Tuning a minibinder against a RimJ/RimL family N-acetyltransferase

The target was a RimJ/RimL family protein N-acetyltransferase from Rhodobacterales. Its site combined a helical stretch with neighbouring loops and strands, mixing hydrophobic and charged side chains. All structures and outcomes here were computed, and real binding may differ.

Target sequence: MTVPILRTQRLVLRALTSKDLEDVLRYAGDYEISQWLVVVPHPYTWSDAETFLQMDLAGELGNLWVITKDDAFIGVVSTGKGLGYWLVPSCWGQGIMTEAVHSVLSFHFSDSEETEINSSYFVGNHGSRRVLEKLGFVDVGAKVQFSVSRGANVDSRVVKLSRARWGQMNG

Starting 71-residue minibinder: DEDERRIRLFGRMLEGFSEMDEEDLFSRYMQLKMYLFRLKKEGSSERLYDIALRLIARVKERLREFEERRR

A model of the two together, with the target as the first chain:
Amino acid sequence: MTVPILRTQRLVLRALTSKDLEDVLRYAGDYEISQWLVVVPHPYTWSDAETFLQMDLAGELGNLWVITKDDAFIGVVSTGKGLGYWLVPSCWGQGIMTEAVHSVLSFHFSDSEETEINSSYFVGNHGSRRVLEKLGFVDVGAKVQFSVSRGANVDSRVVKLSRARWGQMNG
Amino acid sequence: DEDERRIRLFGRMLEGFSEMDEEDLFSRYMQLKMYLFRLKKEGSSERLYDIALRLIARVKERLREFEERRR
Repeated sequence: MTVPILRTQRLVLRALTSKDLEDVLRYAGDYEISQWLVVVPHPYTWSDAETFLQMDLAGELGNLWVITKDDAFIGVVSTGKGLGYWLVPSCWGQGIMTEAVHSVLSFHFSDSEETEINSSYFVGNHGSRRVLEKLGFVDVGAKVQFSVSRGANVDSRVVKLSRARWGQMNG
Repeated sequence: DEDERRIRLFGRMLEGFSEMDEEDLFSRYMQLKMYLFRLKKEGSSERLYDIALRLIARVKERLREFEERRR
């Protein structure tokens, strides 16, 4: 049930372990990151990090990878009930998230029978929008999501990527 | 008080419950699980813990409906 190691030009993606929890606490606890995420509370506690690991070990988060660069923890990506990810701010704007998610999508569509994968992002998250557009996601509508870290409803875009479109772009 | 603030938060998290898609329901499941473990660790009142458990059960029931549609 452990996700495979995925390797890219700059990155190694691997399973989450208890050794990652200090980094999870540090970075999920950074409001620069959590303000753009639906489920991550602020402040973020050890209990939250432990719950995150427990849910992953129980298979409740779907496939989840830790993203590493030069052996350093820099973020996570999952394909649970939709594509979700975050990256440490020092790594933004360098094509790193696109590179990581590309490898995950390649595995996802090779490993499963699913005909599509969905995601969403808060309006104003221009970085996430660019990543999803580069990967071939198509905007299919809007919804309102409750952001725990902001304590407020936020407008979100809903996006989808079909297996067929992925195959055309990468086949 | 803190209990009342948390109850109001739970209410806001489930606004529009009947119209949530699978991704949103899963997000609420994750949020409620985090709060449940926080409540347990803090030794919070049985009332808050029971409320959180009941909300989790409602969300899981809805998630099962999405899984059944795919079969």

The binder's second helix made most of the contacts. Below, target residues are identified as such, and all others belong to the binder.

The first mutant was K33R/R38K. Lys33 had touched target Met55 and paired with target Glu60, while Arg38 had bound target Asp48 and the backbone of target Pro43. The mutant was expected to be a much weaker binder than the start. Both salt bridges survived, but the backbone hydrogen bond did not, perhaps because lysine lacks arginine's branched set of donors.

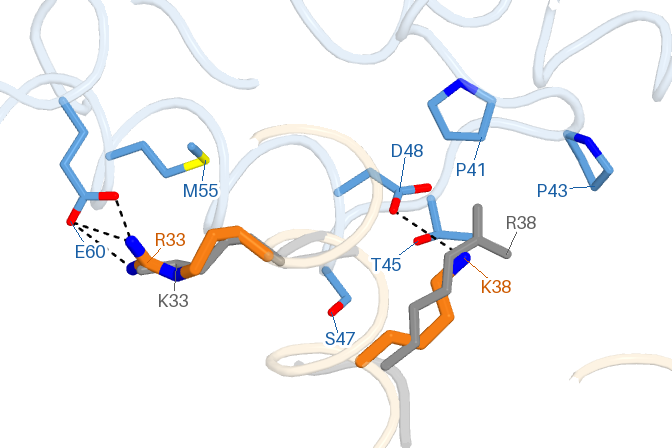
R38K and K33R near target Pro43, Asp48, Met55 and Glu60, with old side chains gray, new ones orange and target residues blue. Each close-up shows one of several predicted models, with close polar atoms joined by dashes; the description keeps to bonds found in a majority of the models.

In L9I/M30S/R70L, Leu9 had rested on target Phe146, Met30 on target Val39, Met55 and Leu61, and Arg70 had lain near the like-charged target Lys81. A much weaker binder was expected. No reliable docked structure emerged; small, polar serine may have left the hydrophobic patch uncovered, though the substitutions were not tested separately.

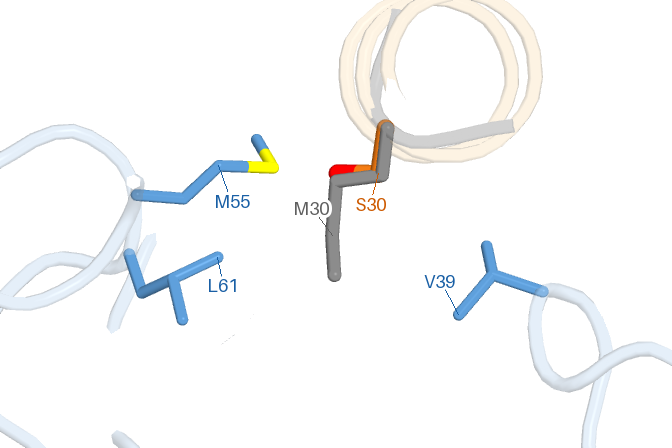
M30S beside target Val39, Met55 and Leu61.

M34T/F37G replaced Met34, which had contacted target Val39, Pro41, Asp48 and Thr51, and Phe37, which had leaned on that same threonine. This mutant was expected to be a stronger binder and became the running best. Thr34 kept target Pro41 and Asp48, Gly37 only grazed the surface, and Gln31 gained a hydrogen bond to the backbone of target Phe146. Less bulk may have let the helix settle better.

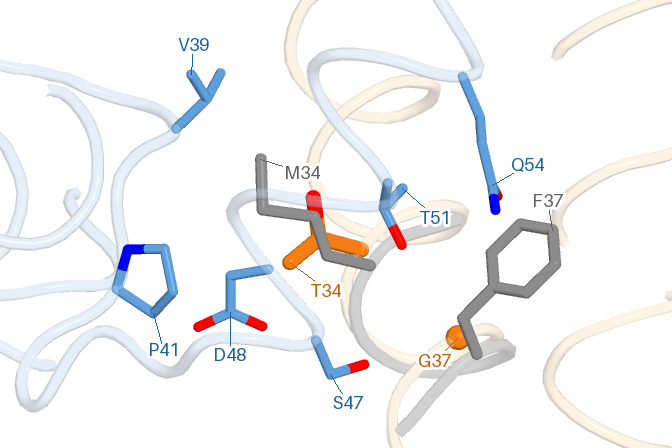
M34T and F37G facing target Val39, Pro41, Asp48 and Thr51.

Next came E23R/D24R/R38Q. Glu23 and Asp24 had both paired with target Lys143, and Arg38 with target Asp48. The result was expected to be a far weaker binder, and it could not be placed with confidence. Two arginines would probably repel the lysine, and neutral glutamine cannot form a salt bridge.

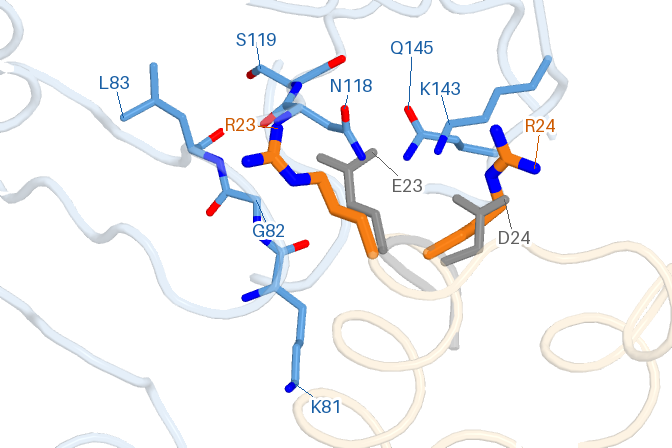
E23R and D24R, overlaid on the earlier design's pose, near target Lys81, Lys143 and Gln145.

R38E changed only the arginine that had touched target Pro41, Pro43 and Asp48. It was expected to be a much weaker binder than the running best. Glu38 lay against target Asp48, so attraction had presumably turned into repulsion.

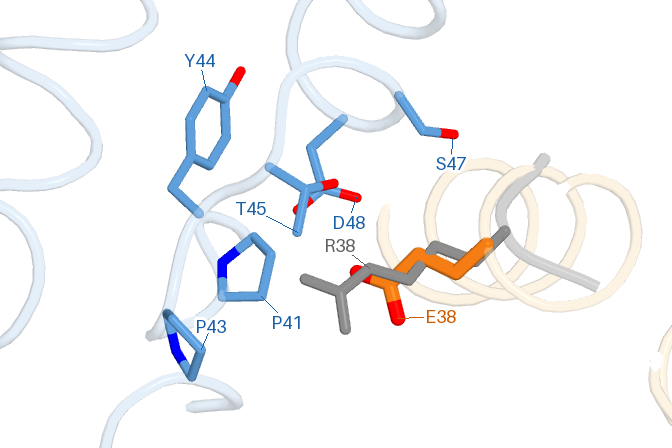
R38E near target Pro41, Pro43 and Asp48.

In E15R/R28K/Y29I, Glu15 had brushed target Asn153, Arg28 had lain on target Phe146, and Tyr29 had touched target Met55 and hydrogen-bonded to target Glu60. The mutant was expected to be a comparable binder and was not kept. Arg15 and Ile29 made no lasting contact, and Lys28 only skimmed the phenylalanine. Tyr29 thus seemed dispensable, although new packing by Phe26 and Lys33 may have compensated.

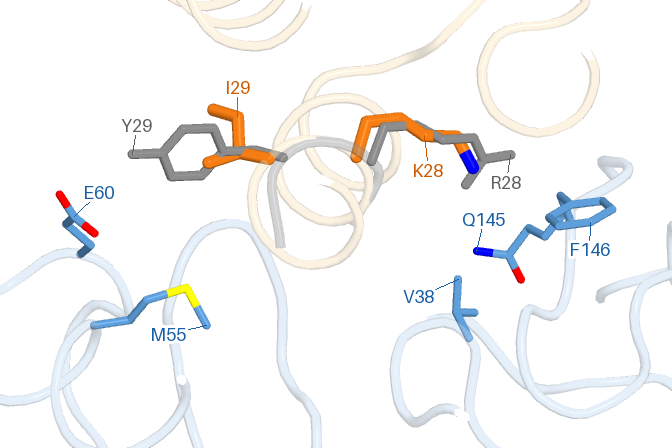
Y29I and R28K near target Met55, Glu60 and Phe146.

R6Y/L25V/F26Y altered two residues without steady target contacts, along with Phe26, which had nestled against target Glu60, Leu61 and Lys81. It was expected to be a stronger binder, and all three substitutions were carried forward. Tyr26 touched target Gly80 and Lys81 and hydrogen-bonded to the backbone of target Glu60, while Tyr6 and Val25 stayed uninvolved. The added hydroxyl was a plausible cause, though it was not tested alone.

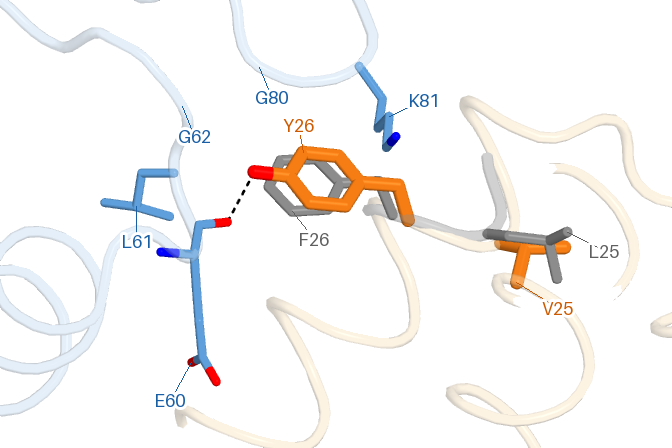
F26Y and L25V near target Glu60, Leu61, Gly80 and Lys81.

M30L changed the methionine lying on target Val39, Met55 and Leu61. Here the expectation was a stronger binder, which became the running best. Leu30 met the same three residues, and Lys33, Tyr35 and Lys41 gained packing, although Glu23 and Asp24 lost hydrogen bonds. Leucine, branched and less flexible, probably fitted the greasy patch more snugly.

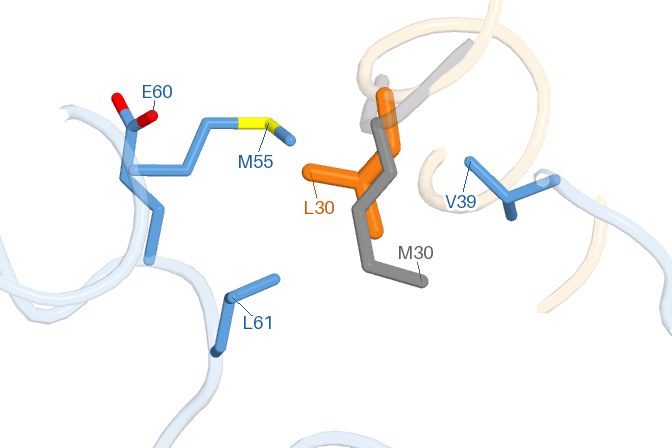
M30L against target Val39, Met55 and Leu61.

In M13S/K41A/E42L, Met13 had touched target Phe146, Lys41 had paired with target Glu50, and Glu42 had hydrogen-bonded to target Thr45 and Ser47. This combination was expected to be a weaker binder. Ser13 and Leu42 held no steady contact, and Ala41 just reached target Ser47. Lost hydrophobic and polar interactions could both have contributed.

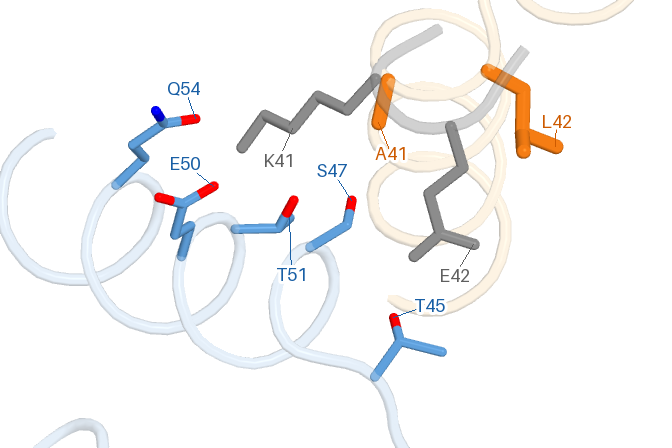
K41A and E42L near target Thr45, Ser47 and Glu50.

R28V/L30M/Y35V replaced Arg28, by now only grazing target Phe146, Leu30 on its hydrophobic patch, and Tyr35, which had lain against target Pro41 and Val148. A weaker binder was expected. Met30 covered the same patch, but neither valine engaged the target. Giving up the leucine probably cost something, as might losing the tyrosine's broad ring.

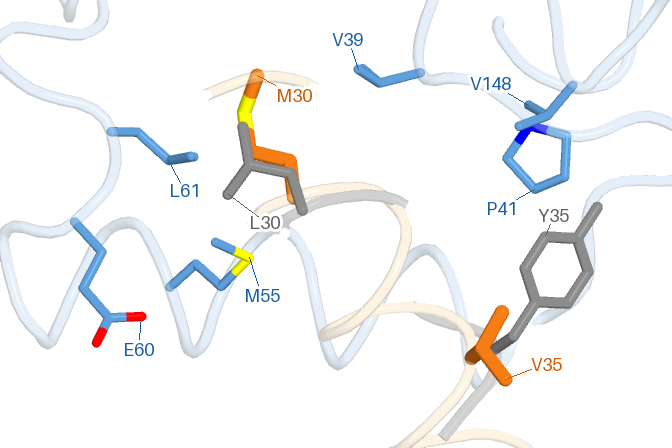
L30M and Y35V near target Val39, Pro41, Met55, Leu61 and Val148.

Y26M/R28M exchanged Tyr26, with its bond to the backbone of target Glu60, and Arg28, at the edge of target Phe146. The pair was expected to make a far weaker binder. Met26 still touched target Lys81 but could not supply the hydrogen bond, and Met28 made no steady contact. Leu30 and Gln31 also lost contacts, suggesting that the helix had shifted.

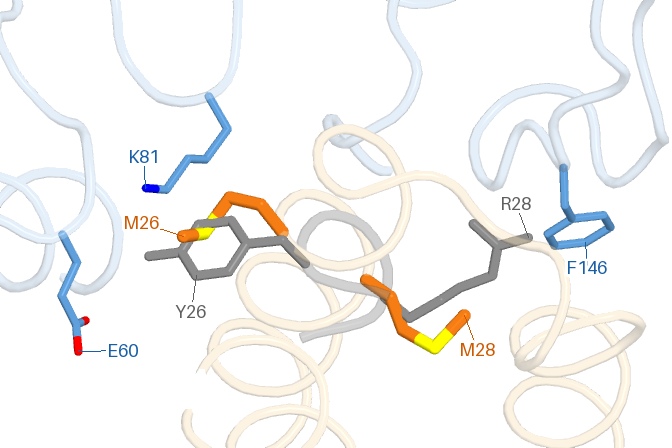
Y26M and R28M near target Glu60, Lys81 and Phe146.

In L30K/R38Y, Leu30 had covered target Val39, Met55 and Leu61, and Arg38 had bound target Pro43 and Asp48. The mutant was expected to be a much weaker binder, with no dependable pose. Likely causes were a charge placed on a hydrophobic surface and the loss of the aspartate's positive partner.

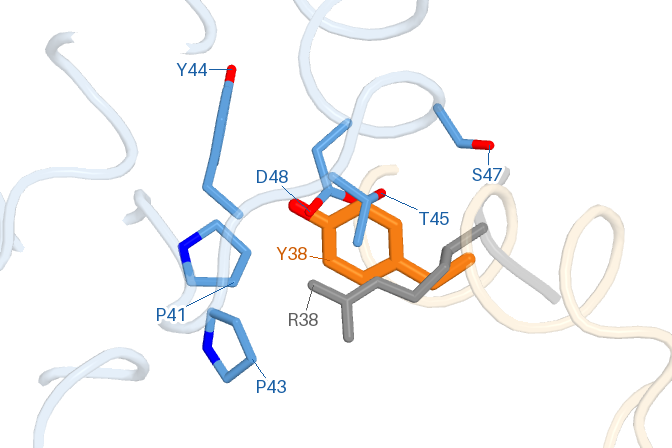
R38Y, overlaid on the earlier design's pose, near target Pro43 and Asp48.

R28H altered just the arginine that skimmed target Phe146. It was expected to be a weaker binder. His28 touched the ring just as lightly, so local contacts did not explain the result. Leu30, Gln31 and Tyr35 each lost an interaction, hinting at an indirect effect.

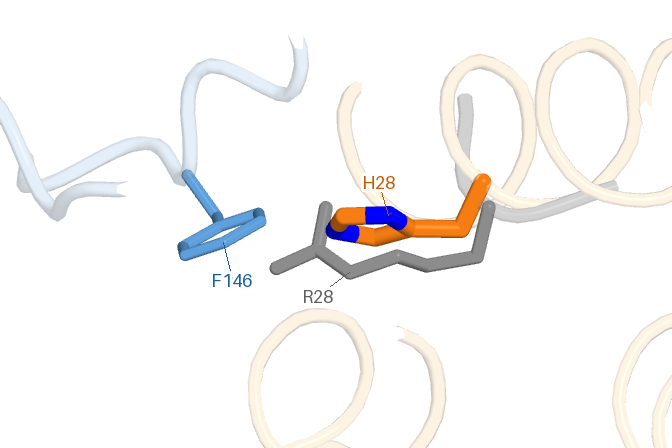
R28H beside target Phe146.

S27N/R28S changed Ser27, which had brushed target Val38 and Val39, together with Arg28 beside target Phe146. The expectation was a weaker binder. Asn27 packed on both valines, but Ser28 lost touch with the target, and the first helix rearranged its contacts. Since only lysine had been tolerated at position 28, a long, positive side chain may have mattered there.

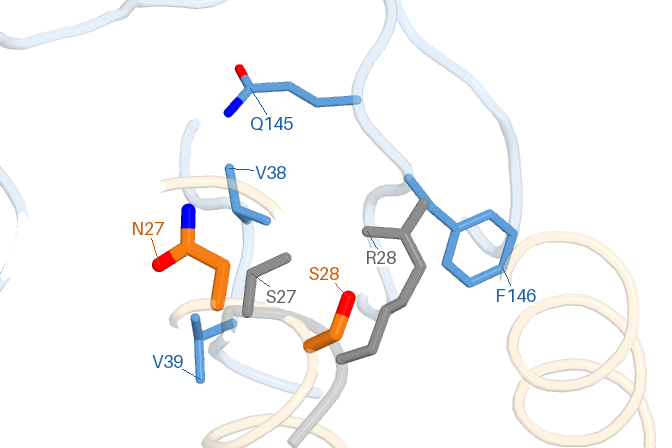
S27N and R28S near target Val38, Val39 and Phe146.

In E15D/E22D/E23V, Glu15 had grazed target Asn153, while Glu22 and Glu23 had paired with target Lys81 and Lys143, respectively. This mutant was expected to be about as strong a binder as the running best, which was retained. Asp15 made no steady contact and both salt bridges disappeared. They probably added little, perhaps because Asp21 and Asp24 also served target Lys143.

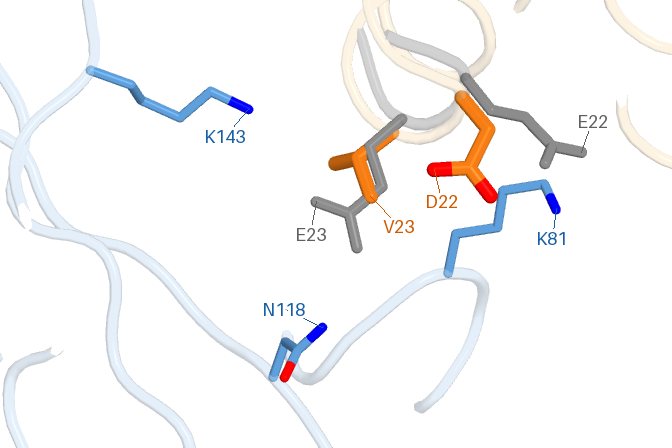
E23V and E22D near target Lys81 and Lys143.

The best design overall was R6Y/L25V/F26Y/M30L/M34T/F37G. It was expected to be a much stronger binder than the start, and its interface was modelled with confidence.

Final sequence: DEDERYIRLFGRMLEGFSEMDEEDVYSRYLQLKTYLGRLKKEGSSERLYDIALRLIARVKERLREFEERRR

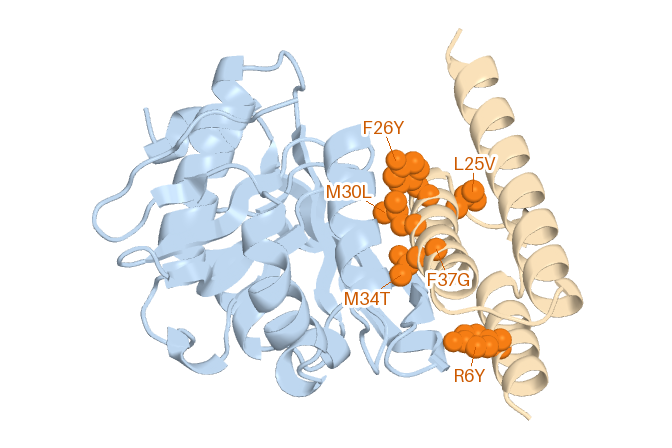
The final complex, with the target pale blue, the binder pale orange and the side chains that differ from the start as orange spheres.

For this target, the predictions favored arginine at binder position 38, joining target Asp48 to the backbone of target Pro43, and leucine at 30, covering target Val39, Met55 and Leu61. The best design also had tyrosine at 26 for the backbone of target Glu60, and small residues at 34 and 37, though these were tested only in combinations. Arg28 was worth keeping despite its light contact, and so, less certainly, were Met13, Tyr35, Lys41 and Glu42. Glu15, Glu22, Glu23 and Tyr29 appeared more forgiving. The predictions argued against an acid at 38 and, from combined substitutions, against other replacements there, polar or charged residues at 30, and positive charges facing target Lys143.